Fitting a nanobody to basic phospholipase A2 Ph-TX1

This site on basic phospholipase A2 Ph-TX1 posed a problem of mixed chemistry. Hydrophobic and aromatic side chains lay among charged groups and glycine-containing loops, so a binder had to cover oily surface without stranding polar atoms away from water. All structures and binding outcomes described here were computed, not measured.

Target sequence: DLWEFGKMILKETGKNPFPYYGAYGCYCGWGGRGKPKDKTDDRCCFVHDCCRYKKLTGCPKTNDRYSYSWKDLTIVCGEDDPCKELCECDKAAAVCFRENLGTYNKKYRYHLRSLCKKADKPC

Starting nanobody: QLQLVESGGGLVQAGGSLRLSCTASGSTFAMGWFRQGPGKEREFVASIWVRDGKTYYVDSVKGRFTISRDNAKNTLYLQMNSLKSEDTAVYYCAAQGAYSSSFRLHWGKGTRVTVSS

The predicted pose of the binder on its target:
Amino acid sequence: DLWEFGKMILKETGKNPFPYYGAYGCYCGWGGRGKPKDKTDDRCCFVHDCCRYKKLTGCPKTNDRYSYSWKDLTIVCGEDDPCKELCECDKAAAVCFRENLGTYNKKYRYHLRSLCKKADKPC
Amino acid sequence: QLQLVESGGGLVQAGGSLRLSCTASGSTFAMGWFRQGPGKEREFVASIWVRDGKTYYVDSVKGRFTISRDNAKNTLYLQMNSLKSEDTAVYYCAAQGAYSSSFRLHWGKGTRVTVSS
């Protein structure tokens, strides 16, 4: 769930995900509209939104916790966990945030949803 | 859906103190305070992670503001001491809900704090 994801983001990026990624661009913290603002918004948050949407079939909404560990600075999702696919979505996004810190722009950090024009961007 | 109701704003003289409250209607992963001063962009003030109680502050309020939470009441507090005129702003409670599939911040409507000189 978001607890595990938040801890992944913090460890990968060194940044508090609450302000850093909770309302970034059009897709980080929001789903489903507008043109992504940059790589963090598009490659990380839009892709993560799509991934979590597709991967929820085996993971109950009321108990979406998962187990994971760290091996050689790499996130390893629990092999027998019924929410493993959710873990893989979160892992990919946390790594993506770290890889795109170089283009992260604070002007998008608290982006207004009204600035995200409606667009049909299918997964 | 997650609703946030702030209270405790008001007018206070410089050097004074004020305590803001924010009650959440559902389970949260993290809660915090942001503020928006006249003619300024919204800025982060402080946050707390619900599960382990870790706190984070913007540098300009460290040592003056204290964020805390009452788990039984699902209520977030911001104790603001040694207030300055530059602390004048609308203060917004924000939270990430436990059921979200993303880090969506939910926002309160805000409570106004005015610090007079």
């Amino acid at each position: 769930d978001l607890w595990e994801f938040g801890k992944m983001i913090l460890k990968e990026t060194g940044k508090n995900p609450f302000p850093y990624y909770g309302a970034y661009g059009c897709y980080c913290g929001w789903g489903g509209r507008g043109k992504p603002k940059d790589k963090t918004d598009d490659r990380c948050c839009f892709v993560h939104d799509c991934c979590r949407y597709k991967k929820l079939t085996g993971c109950p909404k009321t108990n979406d916790r998962y187990s994971y560990s760290w091996k050689d600075l790499t996130i390893v999702c629990g092999e027998d966990d019924p929410c493993k696919e959710l873990c893989e979505c979160d892992k990919a996004a946390a790594v993506c945030f770290r890889e795109n810190l170089g283009t992260y722009n604070k002007k998008y950090r608290y982006h207004l949803r009204s600035l995200c024009k409606k667009a049909d961007k299918p997964c | 859906q997650l609703q946030l109701v702030e209270s405790g704003g008001g007018l206070v003289q410089a050097g004074g103190s004020l305590r803001l409250s924010c009650t959440a209607s559902g389970s949260t992963f993290a809660m915090g305070w942001f503020r928006q001063g006249p003619g300024k962009e919204r800025e982060f003030v402080a946050s707390i992670w619900v599960r382990d109680g870790k706190t984070y502050y913007v540098d300009s309020v460290k040592g003056r503001f204290t964020i805390s939470r009452d788990n039984a009441k699902n209520t977030l507090y911001l104790q603001m001491n040694s207030l300055k005129s530059e602390d004048t702003a609308v203060y917004y409670c924000a939270a990430q809900g436990a059921y979200s599939s993303s880090f969506r911040l939910h926002w309160g409507k805000g409570t106004r704090v005015t610090v007079s000189s």

Numbering runs sequentially along each chain, without an antibody scheme. Every replacement was made in the binder, on the running best, and was dropped unless described as carried forward.

1. F103->L changed a residue that lay against target L2, F5, G6, I9 and P17. Applied to the starting nanobody, it yielded a tighter predicted binder and was carried forward. Leucine kept target L2, F5 and I9 and exchanged the others for Y21 and F97. Binder Q96 also reached target L2, and binder S102 hydrogen-bonded to the target G29 backbone. The smaller, branched side chain probably fitted this hydrophobic pocket better.

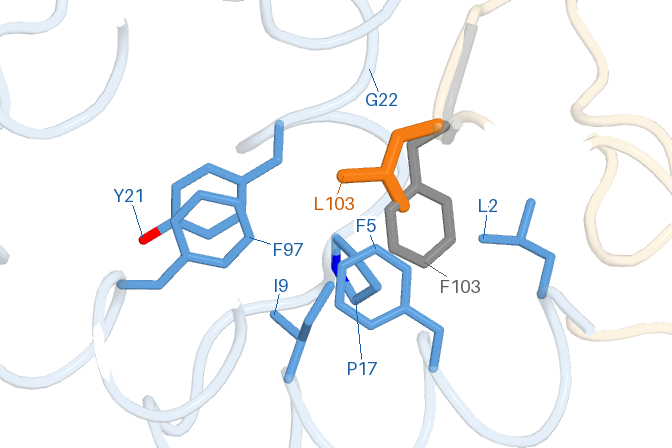
F103->L, with the old side chain gray, the new one orange, and target residues including L2, F5, I9, Y21 and F97 blue. The close-ups each come from a single predicted structure, whose polar contacts are dashed; the text goes by what most predictions agree on, which may be fewer bonds.

2. W49->M replaced a ring system resting on target W3, G6, K7, L10 and P17. The computed verdict was that binding worsened. Methionine found no lasting contact, and both the salt bridge from binder D52 to target K7 and the binder S102 hydrogen bond disappeared. A thin, flexible chain apparently could not cover the surface that tryptophan had spanned.

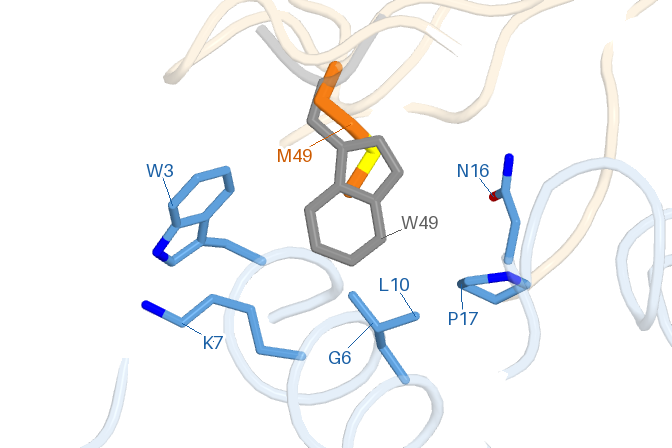
W49->M beside target W3, G6, K7, L10 and P17.

3. G97->A and Y99->F came together; the glycine had grazed target L2, and the tyrosine had leaned on target T62. With both in place, predicted binding was stronger than for the running best, and both were carried forward. Alanine still grazed target L2, while phenylalanine only brushed target D1 and D64. Binder S101 gained a hydrogen bond to target D90 as binder S102 lost its own. The loop may have resettled favorably, but neither replacement could be credited alone.

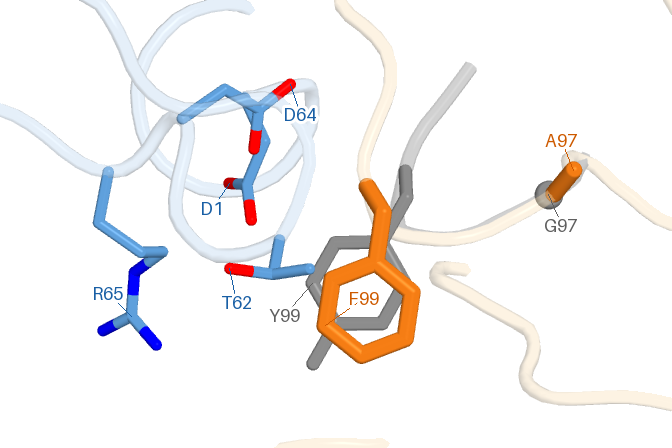
G97->A and Y99->F with target D1, T62, D64 and R65.

4. S47->R altered a serine that hydrogen-bonded to target N16 and touched F18. The modelled binding call was a large loss. Arginine kept the F18 contact but not the hydrogen bond, while binder W49 left target P17 and binder S101 left target D90. The long side chain probably crowded a spot suited to a small hydroxyl.

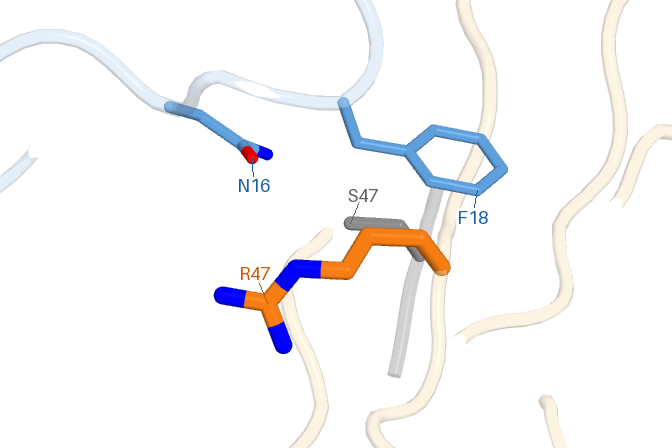
S47->R beside target N16 and F18.

5. L103->K and R104->L changed the leucine in the hydrophobic pocket and an arginine lying against target G29 and W30. Together they yielded a far looser predicted binder. Lysine formed a hydrogen bond to target H48 and a salt bridge to D49, but kept only F5 of the former pocket contacts. Binder L104 retained target G29 and W30, adding a backbone hydrogen bond to G29. The new polar bonds may not have repaid the lost packing and the burial of a charge, though this trial could not apportion the blame.

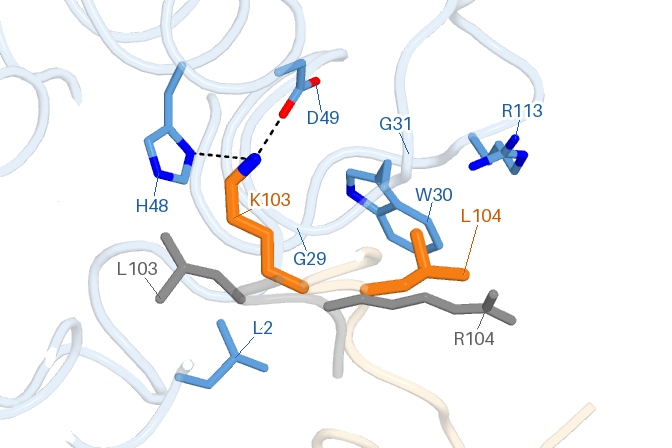
L103->K and R104->L with target L2, G29, W30, H48 and D49.

6. A94->W enlarged a residue that only skimmed target F18. The predicted verdict was that binding worsened greatly. The complex could not be modelled in a reliable arrangement, so no new contacts could be read. Tryptophan may simply have been too bulky for the space.

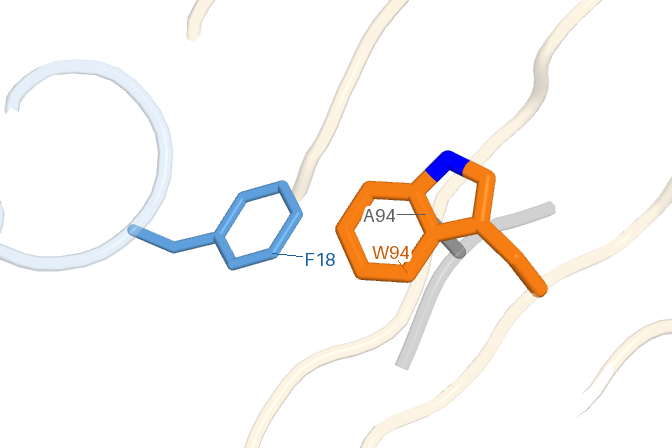
A94->W with target F18.

7. S101->D replaced the serine that hydrogen-bonded to target D90. With it in place, computed binding was weaker than for the running best. Aspartate made a salt bridge to target R52, but lost the D90 bond and sat near the negative charge of target D64. Binder Q96 also left target L2, although the binder S102 bond returned. Losing a hydrogen-bond donor among acidic neighbors probably outweighed the gains.

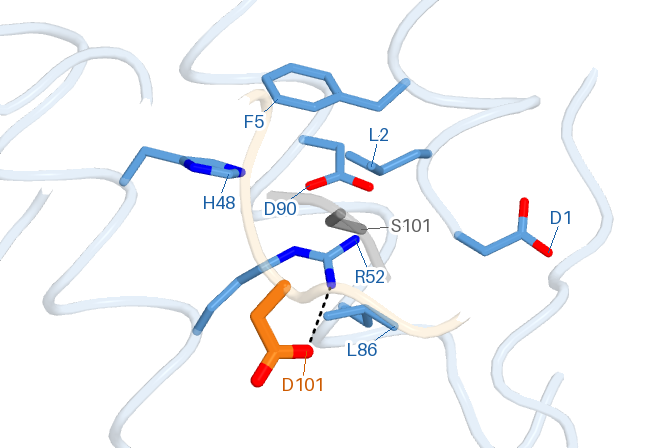
S101->D among target D1, F5, R52 and D90.

8. R104->I changed, on its own, the arginine lying against target G29 and W30. The predicted binding call was a large loss. Isoleucine kept both contacts and added a backbone hydrogen bond to G29, while binder S101 lost target D90. This suggested that arginine supplied something that hydrophobic contact could not.

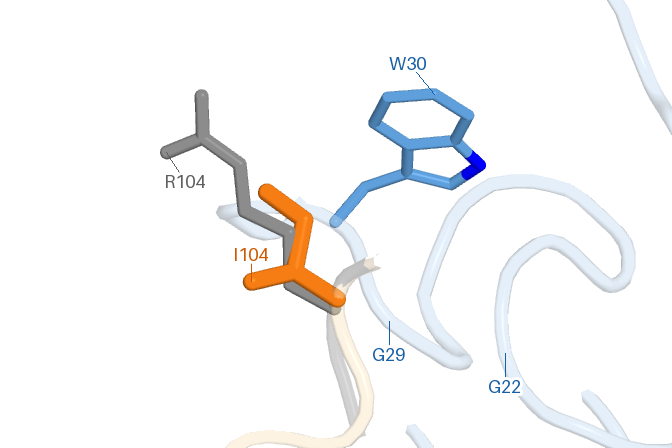
R104->I beside target G22, G29 and W30.

9. S102->R lengthened a residue in light contact with target L2, G29 and R52. It yielded a looser predicted binder. Arginine gained a hydrogen bond to the target W30 backbone and a salt bridge to target D49, but binder S101 lost target D90 and binder L103 lost target F97. Making room for it seemed to pull its neighbors out of position.

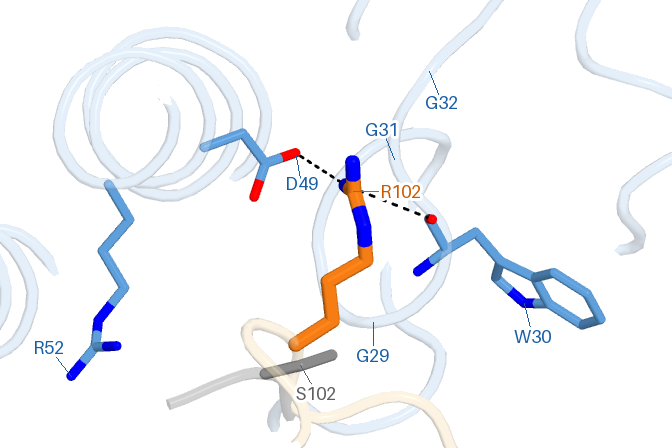
S102->R among target G29, W30, D49 and R52.

10. R104->F put an aromatic ring where arginine met target G29 and W30. By the computed verdict, binding worsened sharply. Phenylalanine held both contacts and binder F29 reached target D1, but binder F44 left target F18 and binder S101 lost target D90. A flat ring was apparently no substitute for the flat but charged tip of arginine.

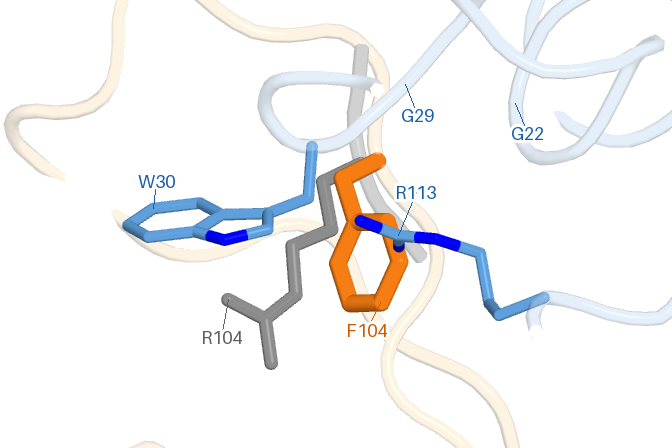
R104->F with target G22, G29, W30 and R113.

11. R104->Y exchanged the same arginine, against target G29 and W30, for a ring bearing a hydroxyl. With it in place, predicted binding was far weaker than for the running best. Tyrosine kept both contacts and nothing was lost elsewhere, so the contacts did not explain the result. Every replacement here had removed a positive charge and a long, flexible chain, either of which may have mattered.

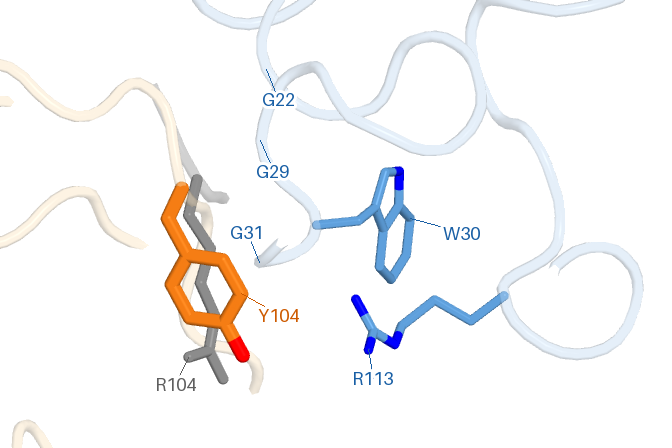
R104->Y with target G29, W30, G31 and R113.

12. S102->Q placed a neutral amide where serine lightly met target L2, G29 and R52. The modelled binding call was a loss. Glutamine made only glancing contact with target L2, G29, W30 and G31, and binder S101 again lost target D90. Since arginine here had broken the same bond, size seemed a likelier cause than charge.

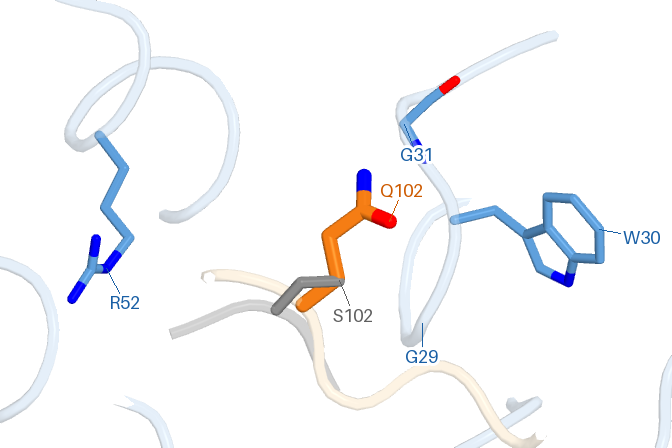
S102->Q among target G29, W30, G31 and R52.

13. L105->T shortened a leucine that pressed against target F18 and G22 and shared a backbone hydrogen bond with G22. It yielded a far looser predicted binder. Threonine hydrogen-bonded to the G22 backbone but lost the packing, while binder F44 left target F18 and binder R104 left target W30. Leucine's hydrophobic bulk had probably helped seat those residues too.

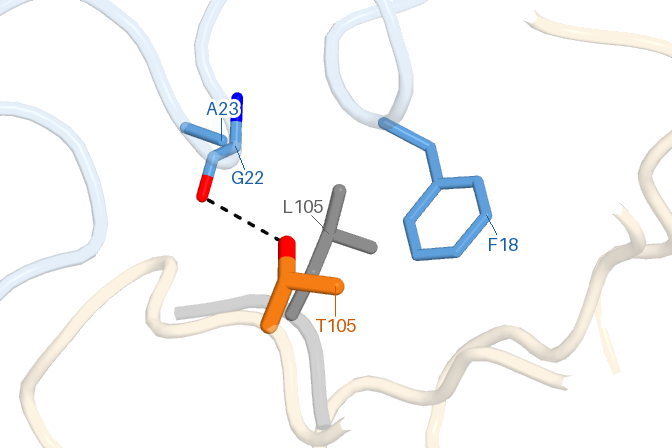
L105->T beside target F18, G22 and A23.

14. K54->R changed a lysine that had no persistent contact with the target. The computed verdict was that binding improved, and the replacement was carried forward. Arginine kept the positive charge and just reached target W3 and L10. Its broader tip may have covered a little more of the interface edge, but such faint contacts offered only a weak explanation.

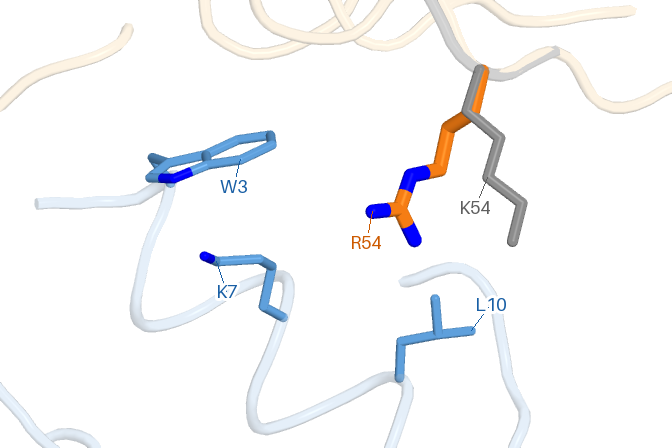
K54->R with target W3, K7 and L10.

15. S101->P removed a serine that by now touched target F5 and hydrogen-bonded to target D90 and the D1 backbone. With it in place, modelled binding was weaker than for the running best. Proline rested on target R52 instead, and binder S102 regained its bond to the target G29 backbone. Like aspartate, proline had no hydroxyl to donate a hydrogen bond, a plausible cause of both outcomes.

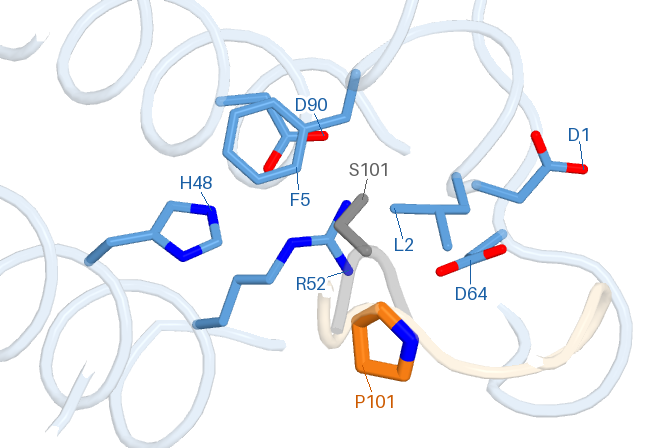
S101->P among target D1, F5, R52 and D90.

16. F29->V trimmed a side chain lying on target L2 and W3. The predicted binding call was essentially no change, and phenylalanine stayed. Valine kept both contacts. Binder R51 gained a salt bridge to target D1, binder A98 also met D1, and binder A94 settled against target F18, while binder W49 lost target L10 and a hydrogen bond to N16. The gains and losses appeared to cancel.

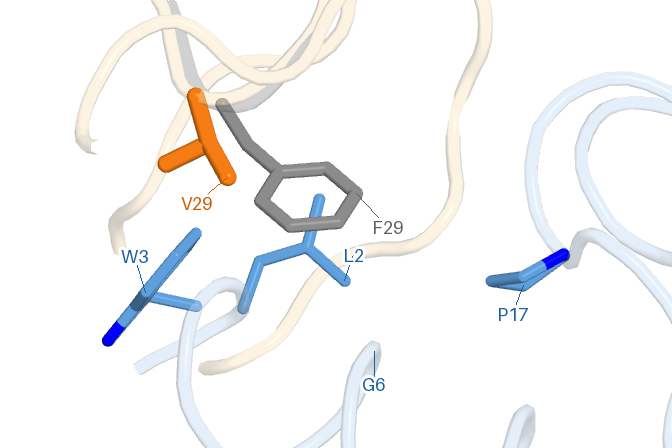
F29->V beside target L2, W3, G6 and P17.

The overall best design carried K54->R, G97->A, Y99->F and F103->L. It was predicted to bind far better than the starting nanobody, and its interface was modelled with confidence.

Final nanobody: QLQLVESGGGLVQAGGSLRLSCTASGSTFAMGWFRQGPGKEREFVASIWVRDGRTYYVDSVKGRFTISRDNAKNTLYLQMNSLKSEDTAVYYCAAQAAFSSSLRLHWGKGTRVTVSS

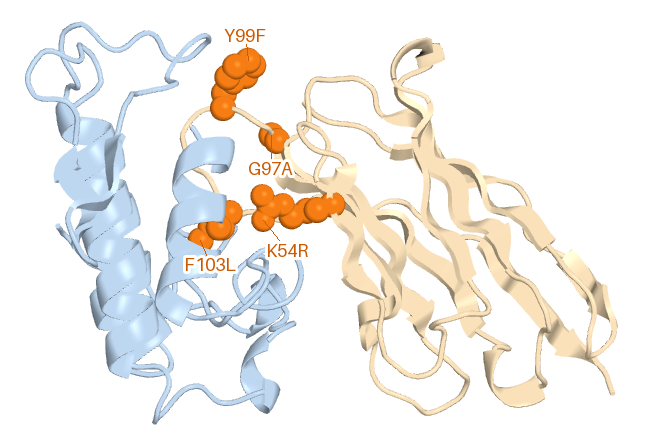
The whole final complex, with the target pale blue, the binder pale orange and the side chains that differ from the start as orange spheres.

Taken together, the predictions favored well-fitted hydrophobic side chains at the heart of the interface. These were leucine at binder position 103 in the pocket of target L2, F5, I9, Y21 and F97, tryptophan at binder 49 across target W3, K7 and L10, and leucine at binder 105 against target F18 and G22. Binder F34 and F44 also covered target F18 and P19, though neither was varied.

Around that core, the predictions favored small polar residues on the binder: serine at 47 for target N16, serine at 101 for target D90, and serine at 102, where longer side chains disturbed the loop's contacts. They preferred arginine at binder 104 against target G29 and W30, arginine at binder 54 on the edge, and binder A97 and F99 as a pair. Binder position 29 accepted either phenylalanine or valine.

The changes to avoid in the binder, by these predictions, were added bulk at 47, 94 or 102, reduced hydrophobic surface at 49 or 105, loss of the hydroxyl at 101, and hydrophobic or aromatic substitutes at 104. New salt bridges to target D49 or R52 brought no predicted benefit when they came at the expense of existing packing and hydrogen bonds.